The surface this nanobody covers is a patch of strands and neighboring loops, where charged side chains surround a few aromatic ones. It belongs to a Rieske domain-containing protein from Deferribacterales. Every structure and every change in binding described here is a computed prediction, not a measurement.

The target, possibly one domain of the full protein: MDFIKAAKTEDFENINWKTVKILAKNIGIFKRDDGSFYAMEISCKHQQANLLANGLPKSGSLIKCHRHGWEYDLSTGKCLTHPDGYSDLRFYDLKVENGVIFISASPLPKD

The starting nanobody: QVQLQESGGGLVQAGGSLRLSCAVSGITSSRFSMYWYRQAPGKQRELVAIIYRDDTIYYADSAKGRFTISRDNTKNTVYLQMDNLKPEDTAVYYCNAQRRASQYWGQGTQVTVSS

Computed backbone of the complex, before any changes:
């Protein structure tokens, strides 16, 4: 699987998430409390609005797109308002090497 | 349900070796990045080693040259071989599995290295 440079670990010295644009997609990169990372698509599938425009939800993992109210569970990527299997946000594989964060060019398989 | 069960800890003299095992059930470990962490009393939990999904490996500086992480997919088990142990390696060692936003922790196994 091909990996591409997405960010640097030093970008997260004072933040625990950021958005990057890669392969014409908005990708969220998140830092866990233990210092590890994961990556997922954060563009609403309806009209590509940035789901994190107003930051992370204060509690829980549910987020609603501000444009047309599509709702997602960020912990699973599932679209709750359109549970058709085609509207879910995808996750990407991630590695850290020499302070550089790489993500896979293809999303992880669906569950 | 997912279980990560560490074993192989114990008391060993400085300079000795231990092999930790992390038996995984409820998930297929090869689909996850697998981590070893350790935590000494009064200290923050620290990363020791990672084996990524594609079997590339990372070691923290404290582990390089002395510790070896490996995976046996036929047994759904991850190992940490620890050689030339020092008293400062004394800690509870934790196995951790990560995929997507999810992670799972084991309960830990105590390693005690006497001087």

At the start, the binder's CDR2 lies against target Asp93, Lys95 and Val96. Its CDR3 reaches from target Arg32 and Ser36 across Phe91 to Asp111, while framework Tyr37 hydrogen-bonds to target Asp34. Each mutant is built on the current lead, the best design so far, and compared with it. All replacements are in the binder.

The first mutant combines p.Asp54Glu and p.Thr56Ile in CDR2 and is disfavored by the calculation. Asp54 forms a salt bridge with target Lys95, which Thr56 only grazes. Glutamate keeps the charge, so its extra length may be a problem, but the mutant cannot be placed reliably and isoleucine could equally be responsible.

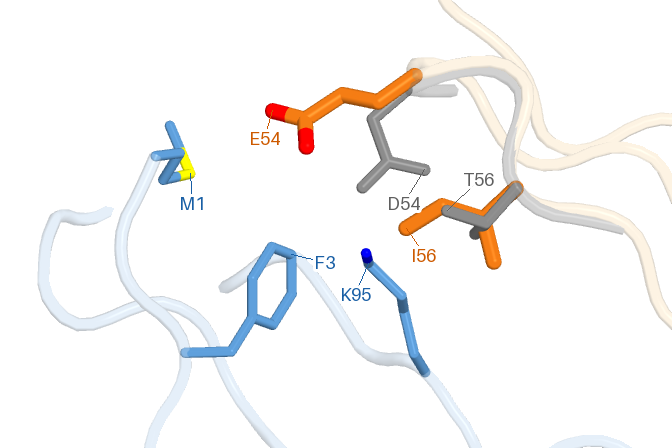
Replacements p.Asp54Glu and p.Thr56Ile overlaid on the earlier pose, with old side chains gray, new ones orange, and target Met1, Phe3 and Lys95 blue. Dashes in these pictures mark polar contacts in a single prediction; only those that persist from model to model count as bonds in the text.

Next door, p.Arg53Tyr is also disfavored. Arg53 pairs with target Asp93 and rests against Leu108. Where the tyrosine would sit is uncertain, but a neutral ring cannot supply that salt bridge.

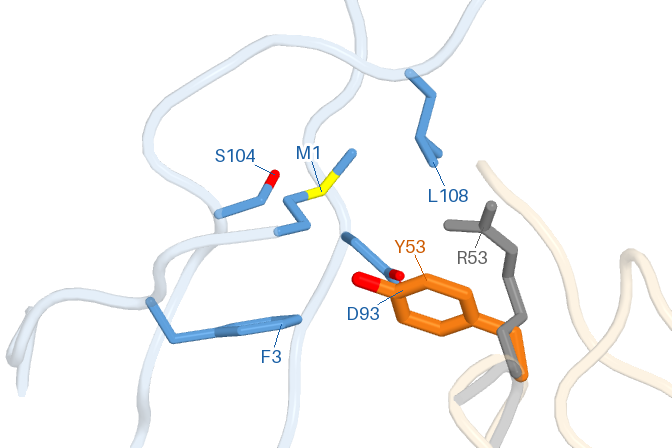
Replacement p.Arg53Tyr on the earlier pose, with target Met1, Phe3, Asp93, Ser104 and Leu108.

The calculation disfavors p.Asp54Pro. Proline removes the charge facing target Lys95 and constrains the loop's backbone. Either could matter, and there is no dependable structure to tell them apart.

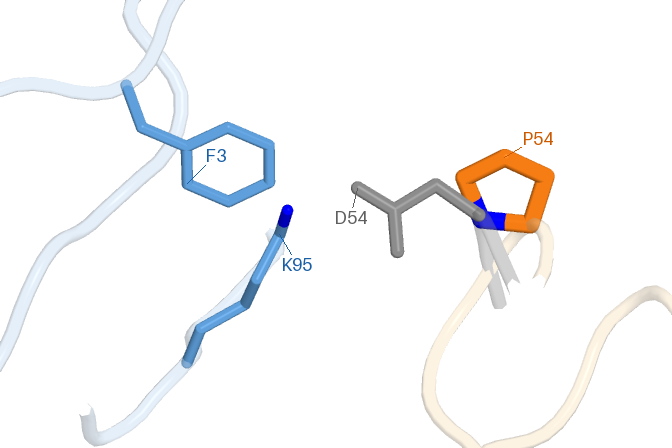
Replacement p.Asp54Pro on the earlier pose, beside target Phe3 and Lys95.

In CDR1, p.Phe32Leu is strongly favored and becomes the current lead. Neither side chain keeps a lasting contact with the target. Elsewhere, however, binder Thr56 now meets target Glu97, and binder Gln103 hydrogen-bonds to target Asp34. The smaller leucine may act indirectly, letting the loops settle differently.

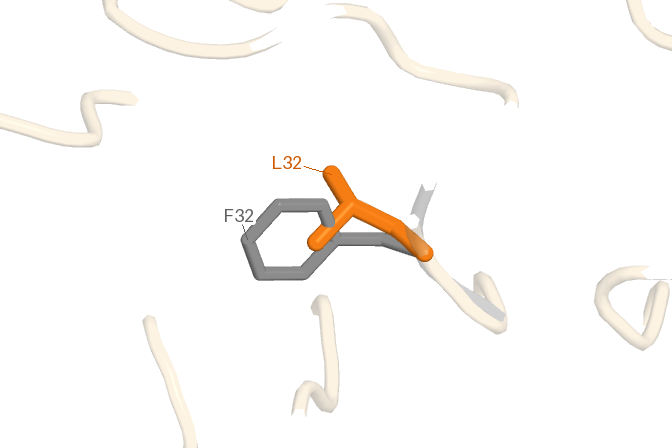
Replacement p.Phe32Leu, with no target residue near enough to draw.

The CDR2 mutant p.Tyr58Asp is strongly disfavored. Tyr58 has no persistent target partner and the mutant's placement is unclear, so contacts do not explain the result.

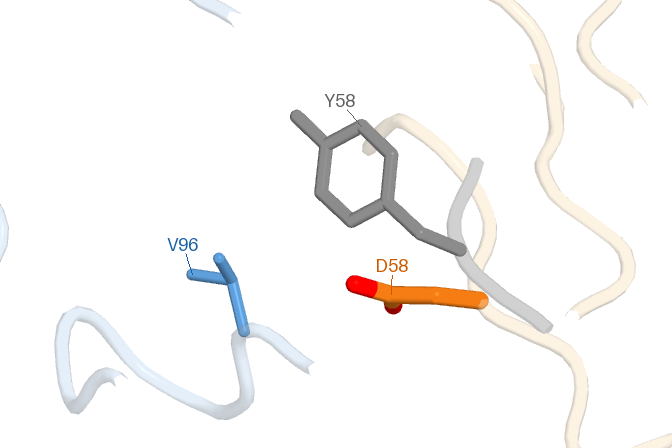
Replacement p.Tyr58Asp, with target Val96.

Together, p.Arg53Thr and p.Arg100Tyr are strongly disfavored by the calculation. In the current lead, Arg53 pairs with target Asp93, while Arg100 in CDR3 lies on target Phe91 and hydrogen-bonds to Arg32 and the Pro109 backbone. No reliable complex emerges. Removing positive charge near acidic target residues is a plausible cost, though neither replacement can be singled out.

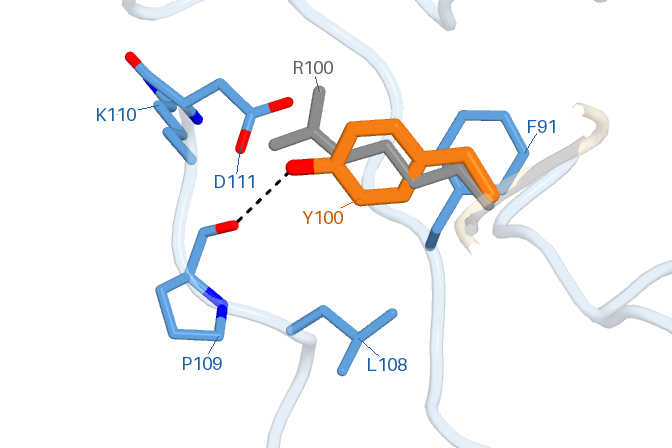
Replacement p.Arg100Tyr, with target Phe91, Leu108, Pro109, Lys110 and Asp111.

The CDR3 pair p.Ala101Met and p.Gln103Glu is strongly disfavored too. Ala101 nestles against target Tyr38, Ser75 and Phe91, and Gln103 touches target Arg32 while bonding to Asp34. Methionine may be too large, and glutamate may repel Asp34, but without a trustworthy pose both remain guesses.

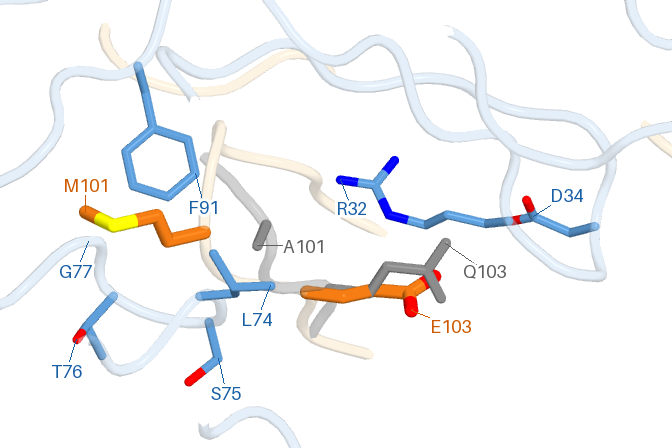
Replacements p.Ala101Met and p.Gln103Glu on the earlier pose, with target residues including Arg32, Asp34, Ser75 and Phe91.

The calculation favors p.Thr28Ser with p.Ser102Ala, and both join the current lead. Position 28 in CDR1 has no stable target contact before or after, and position 102 in CDR3 just brushes target Arg32 either way. The contacts leave this gain unexplained.

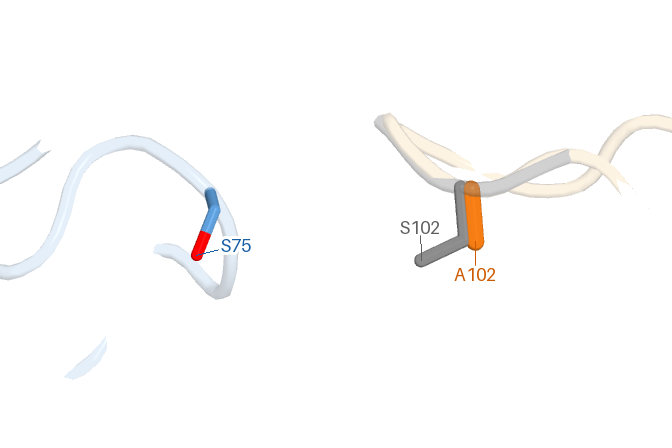
Replacement p.Ser102Ala, with target Ser75.

Back in CDR2, p.Asp54Ser is strongly disfavored. Serine retains aspartate's contact with target Phe3 but loses the salt bridge to Lys95. Meanwhile, binder Gln98 takes over from Gln103 in bonding to target Asp34. This lone replacement suggests that the negative charge at position 54 matters, and that a small polar group is no substitute.

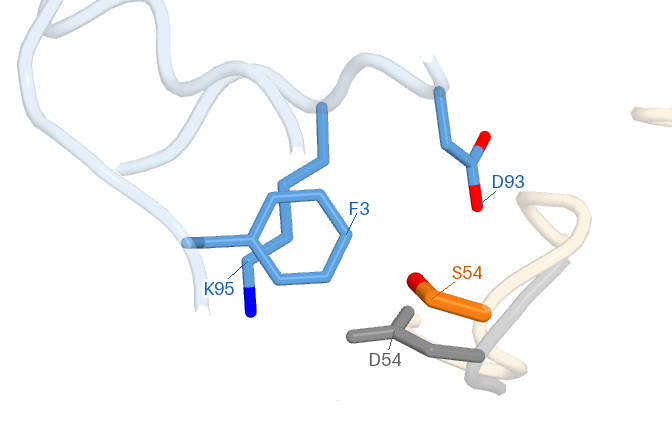
Replacement p.Asp54Ser, with target Phe3, Asp93 and Lys95.

A mutant carrying p.Ser29Leu and p.Asp54Pro is strongly disfavored. Ser29 in CDR1 has no regular target partner, whereas Asp54 touches target Phe3 and pairs with Lys95. The new pose is unresolved, but proline is the likelier cause, having already been disfavored alone.

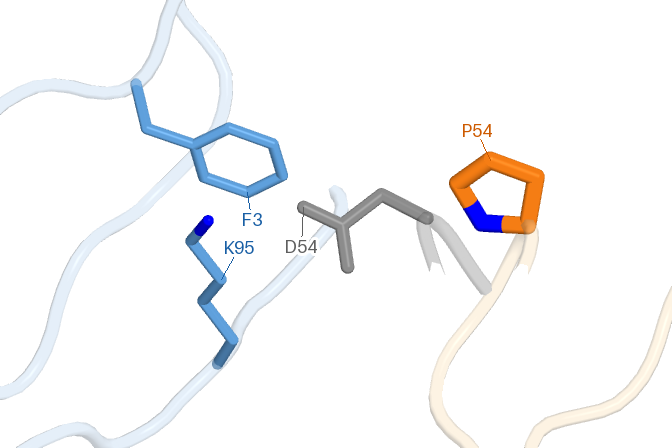
Replacement p.Asp54Pro, with target Phe3 and Lys95.

Pairing p.Ser29Leu with p.Tyr35Arg is favored by the calculation, and both CDR1 replacements are carried forward. Leu29 makes no lasting target contact, and Arg35 rests on target Ser36 as tyrosine did. Binder Gln103 loses its hydrogen bond to target Asp34. Arginine might suit that nearby acid, but no salt bridge appears, and the credit cannot be divided.

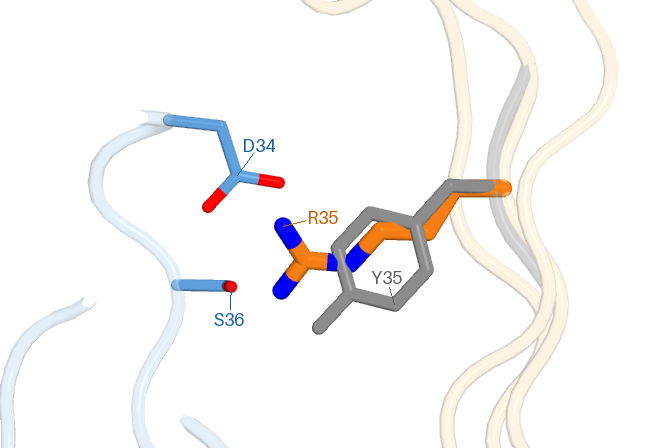
Replacement p.Tyr35Arg, with target Asp34 and Ser36.

In CDR3, p.Gln103His is disfavored. Both glutamine and histidine lie against target Arg32, so the contacts offer no clear reason for the preference.

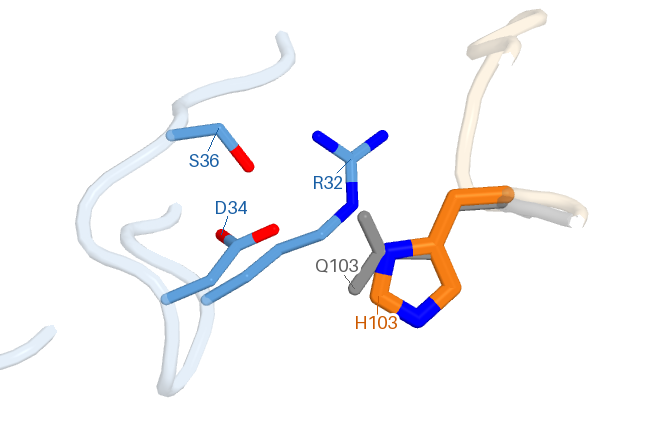
Replacement p.Gln103His, with target Arg32, Asp34 and Ser36.

The calculation strongly disfavors p.Tyr52Glu with p.Asp54Ala. Tyr52 lies along target Lys95 and hydrogen-bonds to the Val96 backbone, while Asp54 pairs with the same lysine. The mutant has no convincing pose. An acid at position 52 apparently cannot make up for removing both the ring and the original charge.

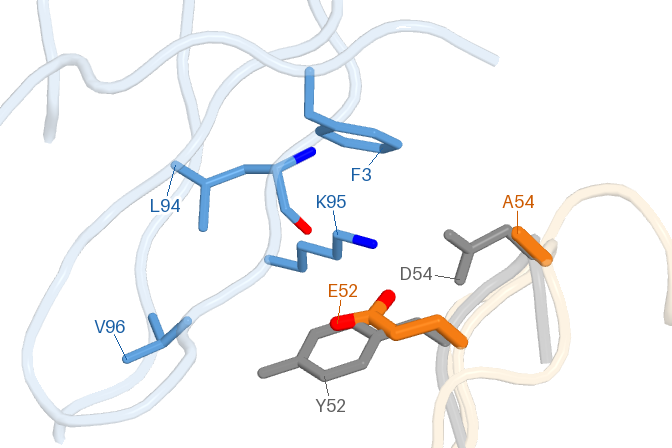
Replacements p.Tyr52Glu and p.Asp54Ala on the earlier pose, with target Phe3, Leu94, Lys95 and Val96.

On its own, p.Tyr52Asp is strongly disfavored. The short aspartate keeps neither of tyrosine's contacts, and binder Asp54 and Thr56 also lose their hold on target Lys95. The ring probably supports the lysine's hydrocarbon stem, positioning its charged tip for these neighbors.

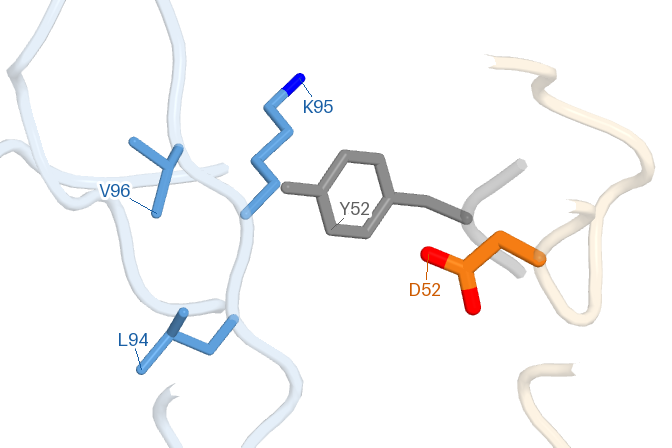
Replacement p.Tyr52Asp, with target Leu94, Lys95 and Val96.

Combining p.Ala101Leu and p.Gln103Asp gives a strongly disfavored mutant. Ala101 fits against target Tyr38, Ser75 and Phe91, and its backbone bonds to target Arg32, which binder Gln103 also touches. The mutant's position is uncertain. Once again, bulk at 101 arrives with an acid at 103, so crowding and charge repulsion cannot be separated.

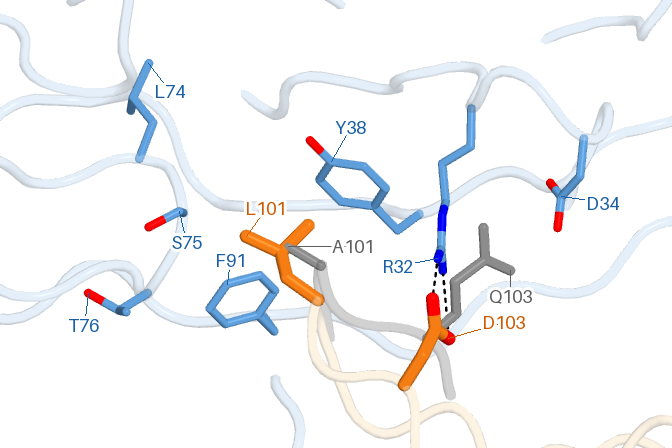
Replacements p.Ala101Leu and p.Gln103Asp, with target residues including Arg32, Asp34, Tyr38, Ser75 and Phe91.

The CDR2 pair p.Arg53His and p.Asp54Ala is strongly disfavored by the calculation. The salt bridges to target Asp93 and Lys95 give way to backbone hydrogen bonds with Asp93 and packing against Met1, Asp93 and Leu108. Binder Tyr52 and Arg100 gain contacts with target Leu94 and Thr76, respectively, but Tyr52 loses its bond to target Val96 and Thr56 releases Lys95. The new contacts seem a poor trade for matched charges.

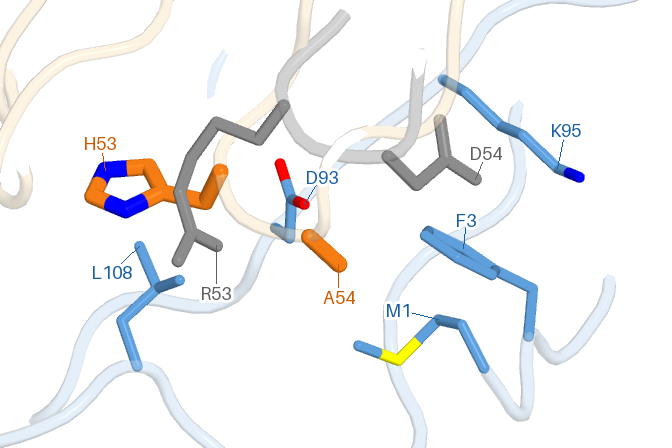
Replacements p.Arg53His and p.Asp54Ala, with target Met1, Phe3, Asp93, Lys95 and Leu108.

With p.Arg31Phe and p.Asp54Asn, the design is strongly disfavored. Position 31 in CDR1 loses a glancing contact with target Asp111. Asn54 touches target Phe3 but cannot form the salt bridge to Lys95, and binder Thr56 loses its hydrogen bond to that lysine. Asparagine is close to aspartate in shape, which again points to charge, although Phe31 may contribute.

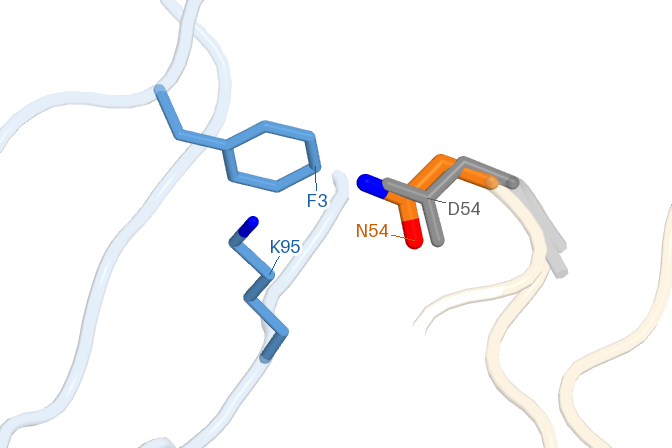
Replacement p.Asp54Asn, with target Phe3 and Lys95.

The reversion p.Arg35Tyr, combined with p.Gln98Asn, is disfavored. Position 35 stays against target Ser36. In CDR3, Asn98 still touches target Arg32 but lacks glutamine's hydrogen bonds to Arg32 and Ser36, perhaps because it is shorter. New bonds from binder Gln103 to target Asp34 and Ser36 do not appear to compensate, and the loss of Arg35 may also count.

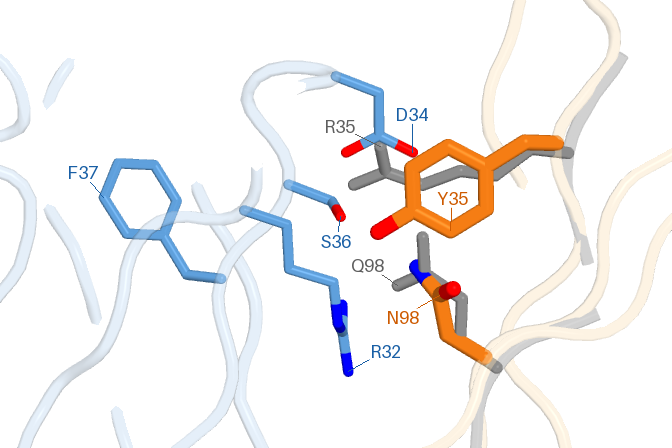
Replacements p.Gln98Asn and p.Arg35Tyr, with target Arg32, Asp34, Ser36 and Phe37.

The best design overall carries p.Thr28Ser, p.Ser29Leu, p.Phe32Leu, p.Tyr35Arg and p.Ser102Ala. The calculation strongly favors it over the start, and its interface is modelled with confidence.

Its sequence: QVQLQESGGGLVQAGGSLRLSCAVSGISLSRLSMRWYRQAPGKQRELVAIIYRDDTIYYADSAKGRFTISRDNTKNTVYLQMDNLKPEDTAVYYCNAQRRAAQYWGQGTQVTVSS

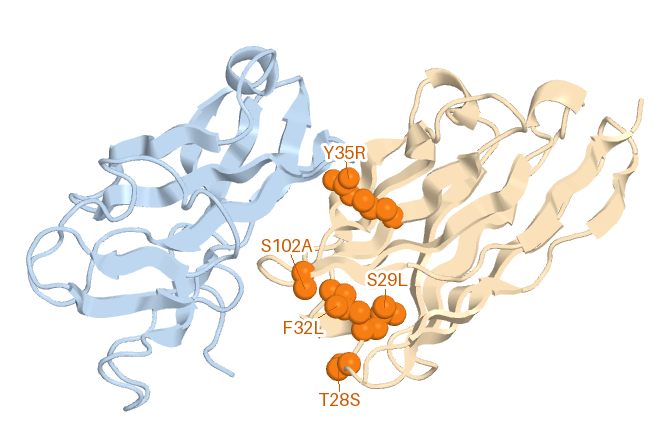
The final complex, with the target pale blue, the binder pale orange, and side chains that differ from the start as orange spheres.

What the predictions favor against this target is a CDR2 that matches its charges: Arg53 facing target Asp93, and Asp54 facing target Lys95, with aromatic Tyr52 and small, polar Thr56 supporting that lysine. In CDR3, the preferred design keeps the long amide of Gln98 for target Arg32 and Ser36, positive Arg99 and Arg100 for target Asp111, and small Ala101 against target Tyr38, Ser75 and Phe91. Binder Arg35, Tyr37 and Gln103 complete the interface around target Arg32, Asp34 and Ser36.

The predicted gains come from CDR1 and the edge of the interface, most clearly from leucine at binder position 32, and they leave the central side chains intact. The predictions argue against neutralizing binder positions 53 or 54 and against exchanging Tyr52 or Tyr58 for an acid. On the weaker evidence of paired replacements, they also discourage shortening Gln98, or enlarging Ala101 while making position 103 acidic.